How does an antibody grip a patch that is greasy and charged at once? This site on a DsrH/TusB family sulfur metabolism protein from Methylicorpusculum mixes helical leucines and an isoleucine with acidic side chains, an arginine and exposed backbone. A binder has to cover the hydrocarbon while giving partners to any polar groups it buries.

Target sequence: MLHLVFESSPEPIVLERIDKGDDVVFIGMSVQRLISQAFKEKIRGLSKEIKWYALQDALLIHGIQPSEFPDNIEVIGYLDLIRLTTVNEVIHSWS

Starting antibody Fv: VH: QVQLVQSGAEVRKPGASVKVSCKASGDTSTDYLISWVRQAPGQGLEWMGSIDPVYGAAAYAQKFQGRVTITADESTSTAYMELSSLRSEDTAIYYCARQVIFKHPFPSWGKGTLVTVSS VL: DIQMTQSPSTLSASIGDRVTITCRASEGIKKKVAWYQQKPGKAPKLLIYKASTLESGAPSRFSGSGSGTDFTLTISSLQPDDFATYYCQQTLVEFLTFGGGTKLEIK

Co-folded model of the target and the binder:
Amino acid sequence: MLHLVFESSPEPIVLERIDKGDDVVFIGMSVQRLISQAFKEKIRGLSKEIKWYALQDALLIHGIQPSEFPDNIEVIGYLDLIRLTTVNEVIHSWS
Amino acid sequence: QVQLVQSGAEVRKPGASVKVSCKASGDTSTDYLISWVRQAPGQGLEWMGSIDPVYGAAAYAQKFQGRVTITADESTSTAYMELSSLRSEDTAIYYCARQVIFKHPFPSWGKGTLVTVSS
Amino acid sequence: DIQMTQSPSTLSASIGDRVTITCRASEGIKKKVAWYQQKPGKAPKLLIYKASTLESGAPSRFSGSGSGTDFTLTISSLQPDDFATYYCQQTLVEFLTFGGGTKLEIK
Repeated sequence: MLHLVFESSPEPIVLERIDKGDDVVFIGMSVQRLISQAFKEKIRGLSKEIKWYALQDALLIHGIQPSEFPDNIEVIGYLDLIRLTTVNEVIHSWS
Repeated sequence: QVQLVQSGAEVRKPGASVKVSCKASGDTSTDYLISWVRQAPGQGLEWMGSIDPVYGAAAYAQKFQGRVTITADESTSTAYMELSSLRSEDTAIYYCARQVIFKHPFPSWGKGTLVTVSS
Repeated sequence: DIQMTQSPSTLSASIGDRVTITCRASEGIKKKVAWYQQKPGKAPKLLIYKASTLESGAPSRFSGSGSGTDFTLTISSLQPDDFATYYCQQTLVEFLTFGGGTKLEIK
């Protein structure tokens, strides 16, 4: 399943709905969450089979440097994002 | 293991268009993009754009937006780059290269296609 | 755009020398750097990715290091076959930028 996380929603529900093998992309204001210590600790407790991504345009808009978040979060562009939408049968947007 | 075979050298007049092809063989993996990089004589490498050959979506460098069109024909494993409104400064070697999706290096390159723009 | 600044633009060295080429990114890119070798009339060849991982088939005398904004390519003992131009590339995102190149000439 592909999760598109648009807002800075700190929803424990979003993190509880993610399962192993899922792809998670942070888009928009939600990238601000990536630098939170609480978030870093939460994802450490989740399955290593979850794949984490952040859209570069969102990072640039919010002034977030890649060095400020964990290395297991890949920075991606639009072609990478489009590929994620084509390889996932189910897509859920969180706003 | 993968080979990228490019079309032959081209000569064009200013104002014309050119279309260069890049055929992939040997590896049927879909975990890559096809990218176009040019190199003018004595100059460095300049990324022009990329295409996802499975989905057909393309992205372009701002400098080339509006003049370059990148397409793919999945049935023939061939990508195409068309550059329009040619100028003498478009004289260059045009490379296609496989780009690893999500990671973005270029492990495989075509041999290049020389495009010469002269009166 | 992430700008990649390479130095020096030209480097002269003798066979057997230890050679170092540098690349600086305009913003932090972690270890998302690739290095390429290009010989005259040939396509570029990937040597190193993720700043320090040697590509399969690349000679072990090549090594890379760095993180953040400052990166180096090192040739431990220069060989005649290493006479070429070297390029760095940011690999953080698909909107790609290359360094201006370093031409390595044999003294």

All structures and binding changes here are computed predictions, not experimental observations. Antibody residues carry the label VH or VL, unlabelled residues belong to the target, and numbering runs sequentially along each chain. Each round edits the best design so far and is compared with it.

Round 1. True or false: the VL Leu92→Ile variant would outperform the starting design.

Prediction: False, the two would about tie. This CDR-L3 residue rests against Pro66 and Val75 either way. Moving the branch of a hydrophobic side chain seems to matter little here, and the edit is not kept.

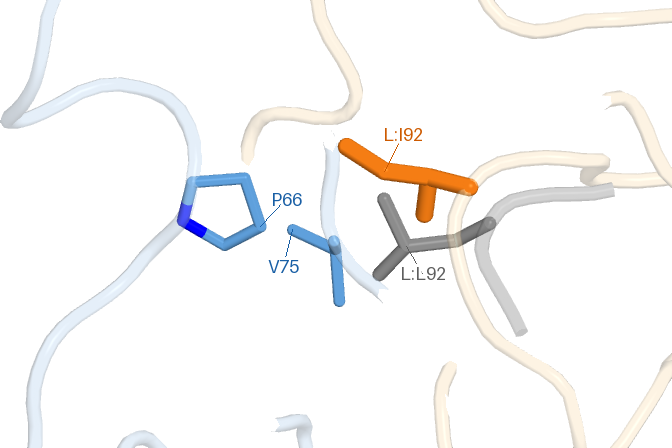
VL Leu92→Ile beside Pro66 and Val75, with the old side chain gray, the new one orange and target residues blue. Dashes in these pictures mark polar contacts in a single prediction; the text counts only contacts that most of the models share.

Round 2. Is the variant with VH Ala57→Leu and VH Ala58→Leu going to bind worse?

Prediction: Yes, far worse. In CDR-H2, VH Ala57 lies against Ile82 and VH Ala58 just grazes Leu79. With both leucines, the complex cannot be placed reliably, so the new contacts are unknown. The added bulk may disturb the loop, but neither edit can be singled out. Both are dropped.

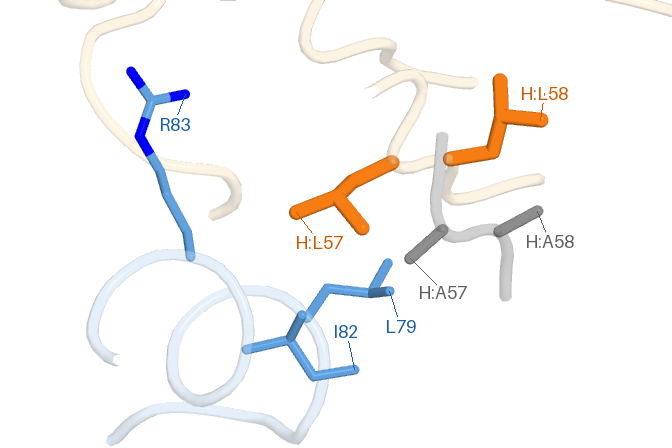
VH Ala57→Leu and VH Ala58→Leu with Leu79, Ile82 and Arg83.

Round 3. Do VH Lys103→Arg and VL Glu27→Ile strengthen binding?

Prediction: No, binding stays about the same. VH Lys103 in CDR-H3 forms a salt bridge with Glu74, whereas the arginine finds no lasting partner. In CDR-L1, VL Ile27 settles against Gln65, which the glutamate only brushed. The changes may cancel, or both may be minor. Neither is kept.

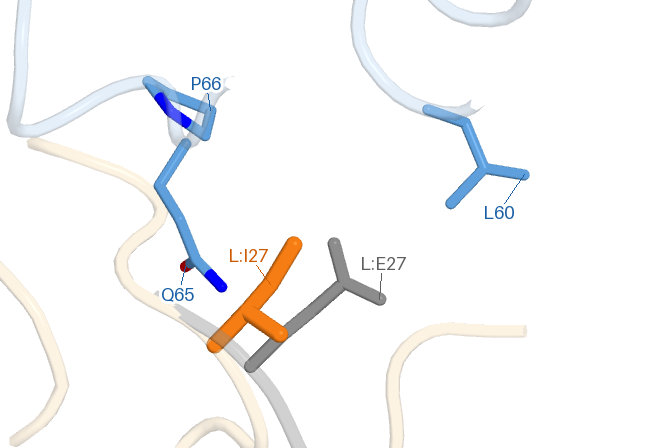
VL Glu27→Ile near Leu60, Gln65 and Pro66.

Round 4. Any binding benefit from VH Pro105→Leu, VL Leu92→Ile and VL Phe95→Trp together?

Prediction: Yes, a benefit, and all three are carried forward. VL Phe95 in CDR-L3 has no stable hold on the target, but the larger tryptophan reaches Gln56, Asp57 and Leu60. VH position 105 makes no consistent contact before or after. VL Ile92 keeps Pro66 but leaves Val75, and VL Glu94 loses a hydrogen bond to the Tyr78 backbone.

Since VL Leu92→Ile alone was neutral, the tryptophan's reach is a plausible cause, though replacing the proline could also reshape CDR-H3.

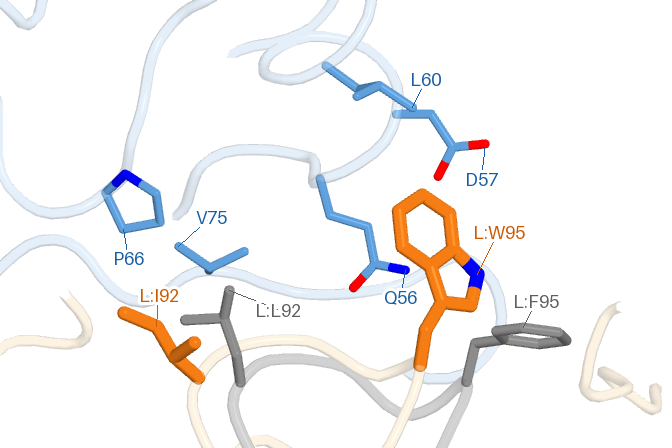
VL Leu92→Ile and VL Phe95→Trp with Gln56, Asp57, Leu60, Pro66 and Val75.

Round 5. True or false: a variant with VH Ser50→Ile, VH Lys103→Glu and VL Glu94→Arg would outperform the best design so far.

Prediction: False, it would underperform and is set aside. VL Arg94 turns an awkward closeness of like charges into a salt bridge with Asp80, but gives up the glutamate's packing on Gly77 and Leu79. VH His104 also loses its hydrogen bond to Asp80. VH position 50 still only skims Leu79, and VH position 103 now lacks a stable contact with either charge. The new ion pair may not repay what it displaces.

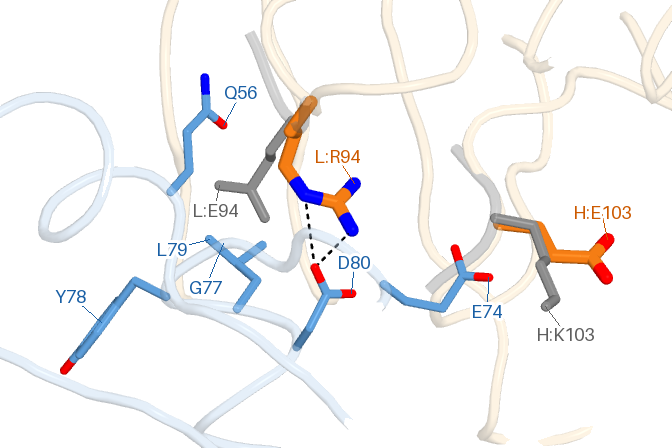
VL Glu94→Arg and VH Lys103→Glu with Glu74, Gly77, Leu79 and Asp80.

Round 6. Will VH Thr30→Ile with VH Phe102→Gly bind the target worse?

Prediction: Yes, much worse, so both are discarded. The ring of VH Phe102 in CDR-H3 lies against Tyr53, Asp80 and Leu84. Glycine keeps the backbone hydrogen bond to Asp80 but none of that packing. VH position 30 in CDR-H1 still bonds to Arg83 through its backbone, which leaves the missing ring as the likelier cause.

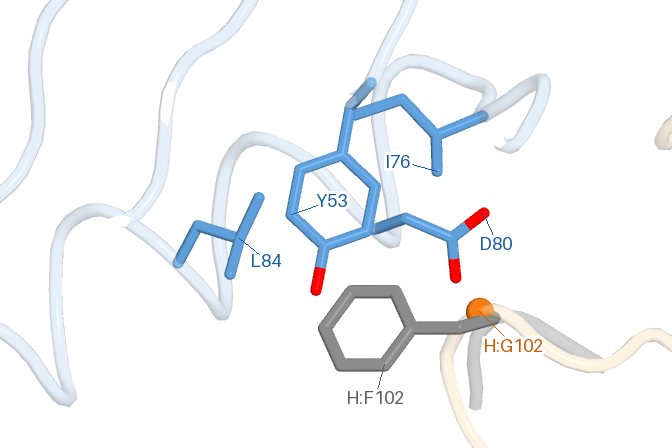
VH Phe102→Gly with Tyr53, Ile76, Asp80 and Leu84.

Round 7. Does VH Ile101→Lys tighten binding?

Prediction: No, binding gets weaker, and the isoleucine stays. This CDR-H3 side chain leans on Arg83. Lysine does too, but brings a positive charge next to the arginine's own. Arg83 loses its salt bridge with VH Asp52 and pairs with VH Asp31 instead. Repulsion and the rearranged pairing probably account for the loss.

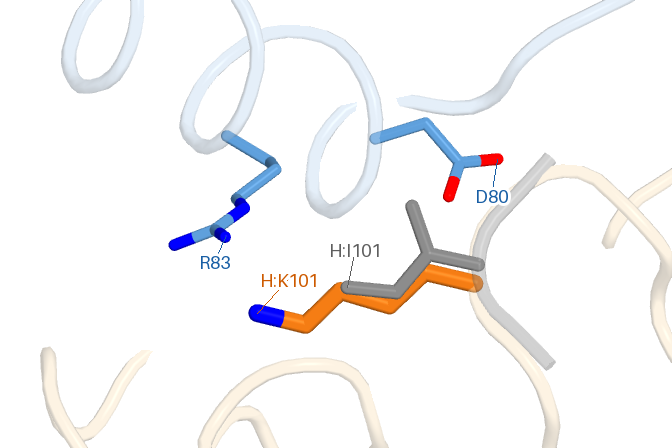
VH Ile101→Lys beside Asp80 and Arg83.

Round 8. Is there any binding benefit from VH Ala57→Ile, VL Val93→Leu and VL Glu94→Tyr?

Prediction: No benefit, no harm, and none is kept. VH Ile57 presses on Leu79 and Ile82, which the alanine now scarcely reaches. VL position 93 stays against Gln56. VL Tyr94 retains the Gly77 and Leu79 contacts and rests on Asp80 without repelling it. However, VL Trp95 slips off Asp57 and Leu60, perhaps offsetting those gains.

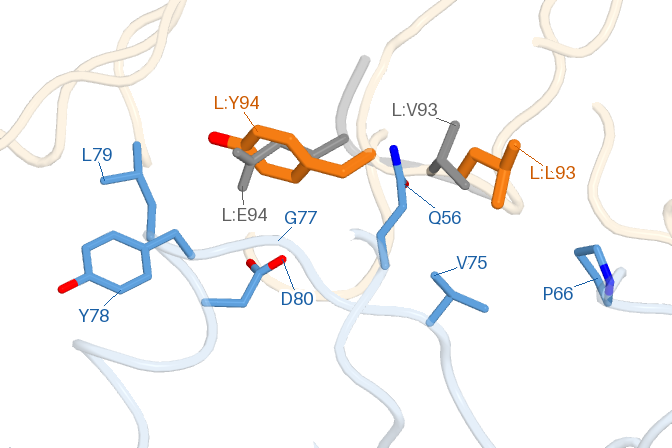
VL Glu94→Tyr and VL Val93→Leu with Gln56, Gly77, Leu79 and Asp80.

Round 9. True or false: VH Ala57→Trp with VL Gly28→Thr would bind better than the best design so far.

Prediction: False, it would bind worse, and both are dropped. VH Trp57 gains packing on Ile82, and VL Thr28 in CDR-L1 on Ser67. Yet the hydrogen bond from VH Tyr55 to Thr86 disappears, and VH His104 shifts from Asp80 to the Val75 backbone. The large ring may nudge its neighbours, or CDR-L1 may need glycine's flexibility.

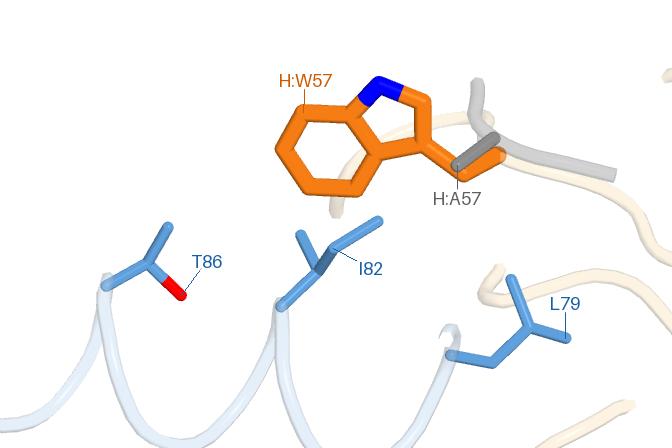
VH Ala57→Trp near Leu79, Ile82 and Thr86.

Round 10. Is the variant with VH Thr30→Asp, VH Ser50→Arg and VH Lys103→Thr going to bind worse?

Prediction: Yes, worse, so it goes no further. VH Asp30 keeps the backbone bond to Arg83 without adding a salt bridge, and VH position 103 remains unengaged. VH Arg50 reaches Leu79 more fully than serine, but sets a charge by a hydrophobic surface, which may be costly. Elsewhere, VH His104 lets go of Asp80, VL Lys30 loses its salt bridge with Asp71, and VL Trp95 leaves Gln56.

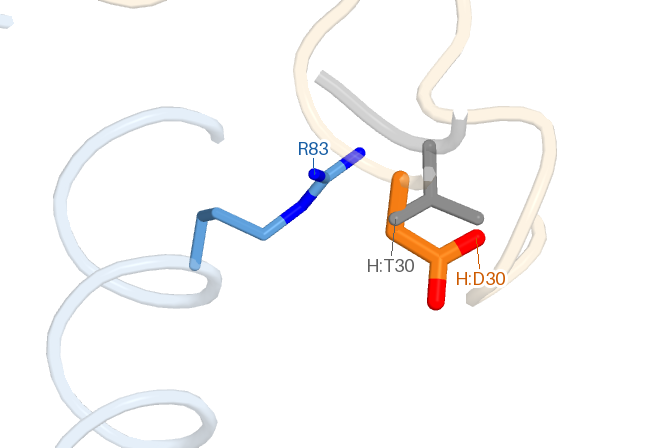
VH Thr30→Asp beside Arg83.

Round 11. Does VL Lys30→Arg strengthen binding?

Prediction: Yes, it strengthens binding and is carried forward. The CDR-L1 lysine hydrogen-bonds to the backbone of Pro66, Phe69 and Pro70 and pairs with Asp71. Arginine bonds to the backbone of Pro66, Pro70 and Ile73, and lies against Asp71 without the salt bridge. Its broad, flat guanidinium group probably suits this loop's carbonyl oxygens better than lysine's compact tip.

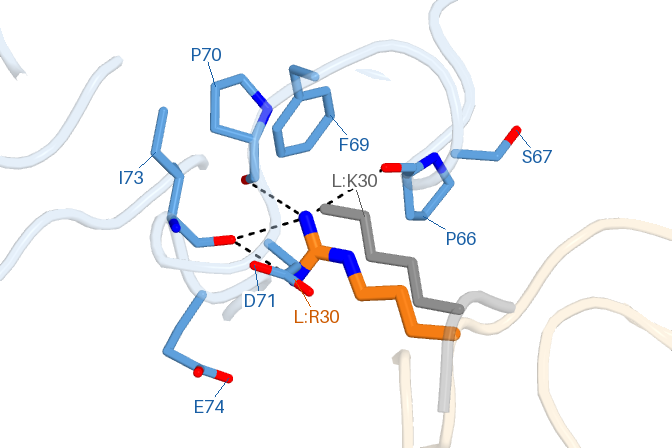
VL Lys30→Arg with Pro66, Phe69, Pro70, Asp71 and Ile73.

Round 12. Any binding benefit from VH Tyr55→Asn plus VH His104→Arg?

Prediction: Yes, a gain, and both edits are kept. In CDR-H3, arginine replaces the histidine's hydrogen bond to Asp80 with a salt bridge and also bonds to the Val75 backbone. In CDR-H2, asparagine gives up the tyrosine's packing on Arg83 and Thr86 but preserves the Ile82 contact and the hydrogen bond to Thr86. VH Ala57 closes on Ile82, and VL Glu94 on Tyr78. Charge pairing is an appealing explanation, though neither edit is tested alone.

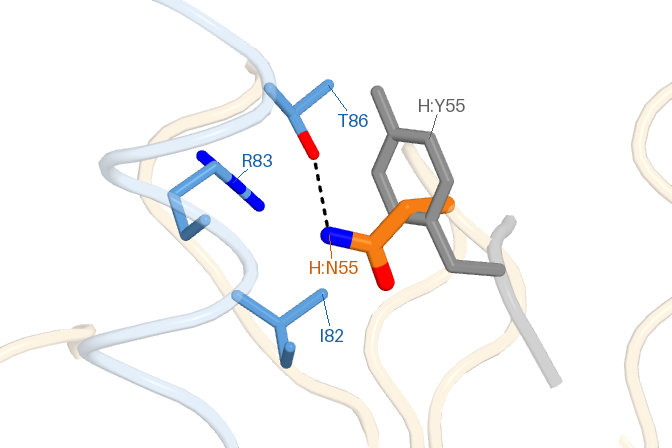
VH Tyr55→Asn with Ile82, Arg83 and Thr86.

Round 13. True or false: the variant with VH Ser50→Gly, VH Val54→Tyr and VH Phe102→Tyr would outperform the best design so far.

Prediction: False, it would fall short and is not kept. VH Tyr54 extends the valine's contact with Arg83 to Thr86 and Val87, VH position 50 stays at the fringe of Leu79, and VH Lys103 regains Glu74. But VH Tyr102, while holding Asp80 and Leu84, loses Tyr53. Its hydroxyl may fit poorly where the plain ring sat, though the other edits could contribute.

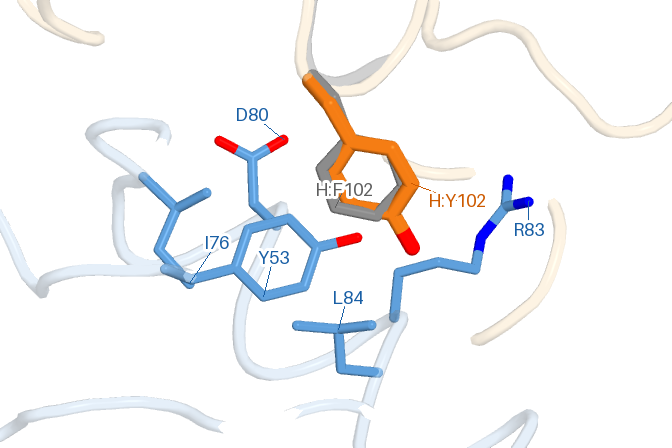
VH Phe102→Tyr with Tyr53, Asp80 and Leu84.

Round 14. Will binding be worse with VH Thr30→Ile and VH Arg104→Ile?

Prediction: Yes, worse, and both are discarded. VH Ile30 preserves the backbone bond to Arg83. VH Ile104 can neither pair with Asp80 nor donate a side-chain hydrogen bond to Val75, and it makes no stable contact at all. Packing on Ile82, Val75 and Tyr78 also loosens elsewhere. This supports a real role for the arginine.

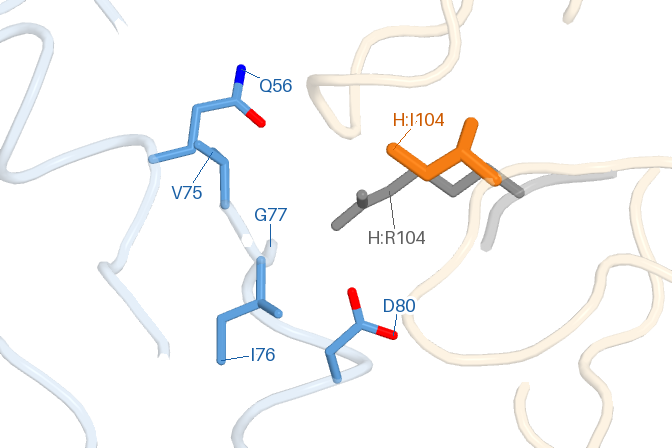
VH Arg104→Ile with Val75, Ile76, Gly77 and Asp80.

Round 15. Do VH Thr30→Val and VH Ala57→Thr improve binding?

Prediction: No, binding is about unchanged, and neither is kept. VH Val30 holds Arg83 through the backbone, as threonine does. VH Thr57 adds Tyr78 and Leu79 to the alanine's contact with Ile82. As in round 8, wider contact from this position comes without a net gain.

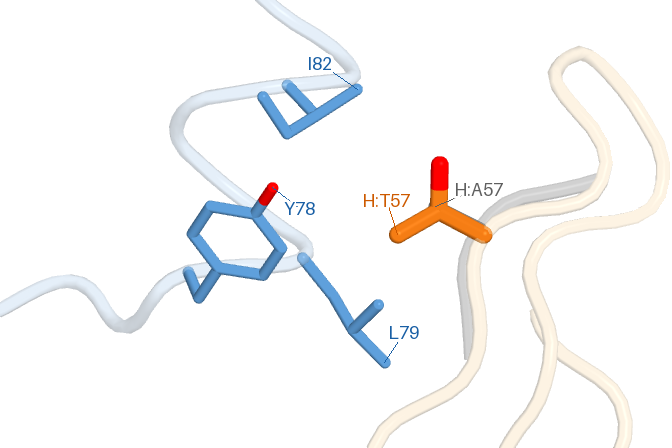
VH Ala57→Thr with Tyr78, Leu79 and Ile82.

Round 16. Any binding benefit from VH Leu33→Asp?

Prediction: None. It is a liability, and the leucine stays. This CDR-H1 residue covers Leu79. Aspartate forms a salt bridge with Arg83, but abandons Leu79 and sits near the like-charged Asp80, while VH Asn55 loses its hydrogen bond to Thr86. The ion pair apparently cannot make up for the lost hydrophobic cover and added repulsion.

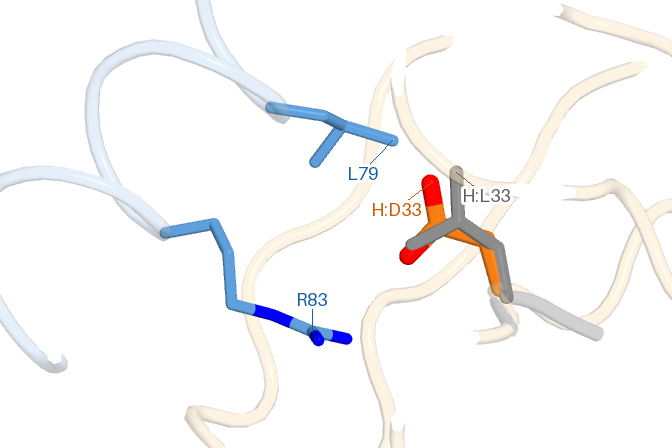
VH Leu33→Asp near Leu79 and Arg83.

Round 17. True or false: VH Thr30→Ser with VL Glu27→Leu would beat the best design so far in binding.

Prediction: False, they would be about level, and neither edit is kept. VH Ser30 makes the same backbone bond to Arg83, and VL position 27 only brushes Gln65 and Pro66 with either side chain. Neither side chain seems to do much at the interface.

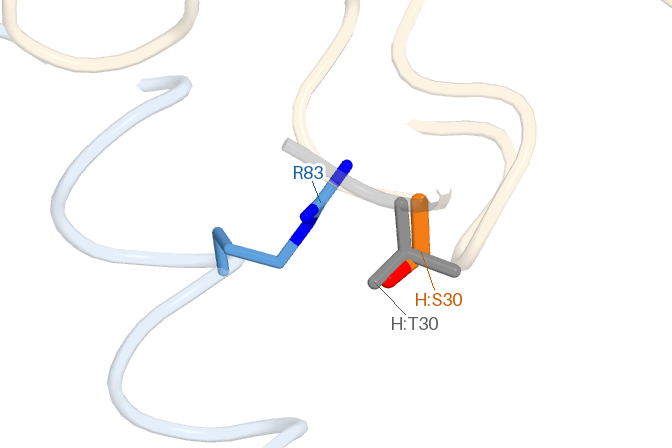
VH Thr30→Ser beside Arg83.

Which design comes out best overall? The one from round 12, carrying VH Tyr55→Asn, VH His104→Arg, VH Pro105→Leu, VL Lys30→Arg, VL Leu92→Ile and VL Phe95→Trp. It is predicted to bind far better than the start, with a confidently modelled interface.

Final design: VH: QVQLVQSGAEVRKPGASVKVSCKASGDTSTDYLISWVRQAPGQGLEWMGSIDPVNGAAAYAQKFQGRVTITADESTSTAYMELSSLRSEDTAIYYCARQVIFKRLFPSWGKGTLVTVSS VL: DIQMTQSPSTLSASIGDRVTITCRASEGIRKKVAWYQQKPGKAPKLLIYKASTLESGAPSRFSGSGSGTDFTLTISSLQPDDFATYYCQQTIVEWLTFGGGTKLEIK

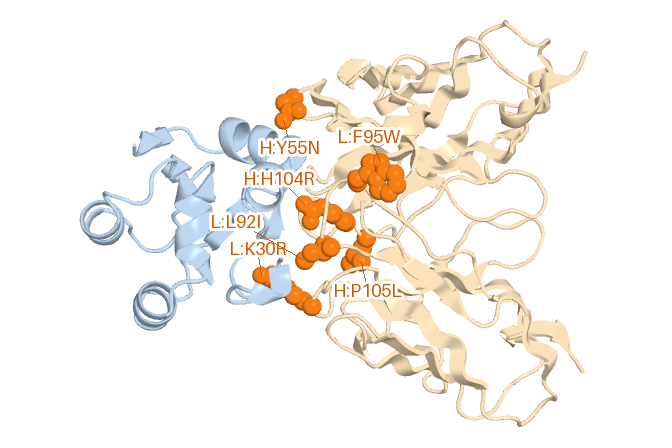
The whole final complex, with the target pale blue, the antibody pale orange and side chains that differ from the start as orange spheres.

What does this target want from a binder? The predictions favor a hydrophobic centre: VH Phe102 against Tyr53 and Leu84, VH Leu33 over Leu79, and uncharged VH Ile101 along Arg83. Around it, they favor arginine where backbone carbonyls and acids cluster, at VL position 30 by the loop from Pro66 to Ile73 and at VH position 104 by Val75 and Asp80. VH Asp52 pairs with Arg83, VL Lys32 with Glu74, and VH Asn55 hydrogen-bonds to Thr86, while VL positions 92 to 94 supply packing near Pro66, Gln56 and Leu79. VL Trp95 arrives with a gain, but its contacts are not firm in the final model.

The predictions argue against a positive charge at VH position 101, an acid at VH position 33, and probably any loss or alteration of the VH Phe102 ring. Enlarging VH positions 57 and 58 together also fares badly. VH position 30 and VL position 27 look tolerant but offer little. Above all, a new salt bridge or wider contact is no assurance of better predicted binding when it displaces existing packing or hydrogen bonds.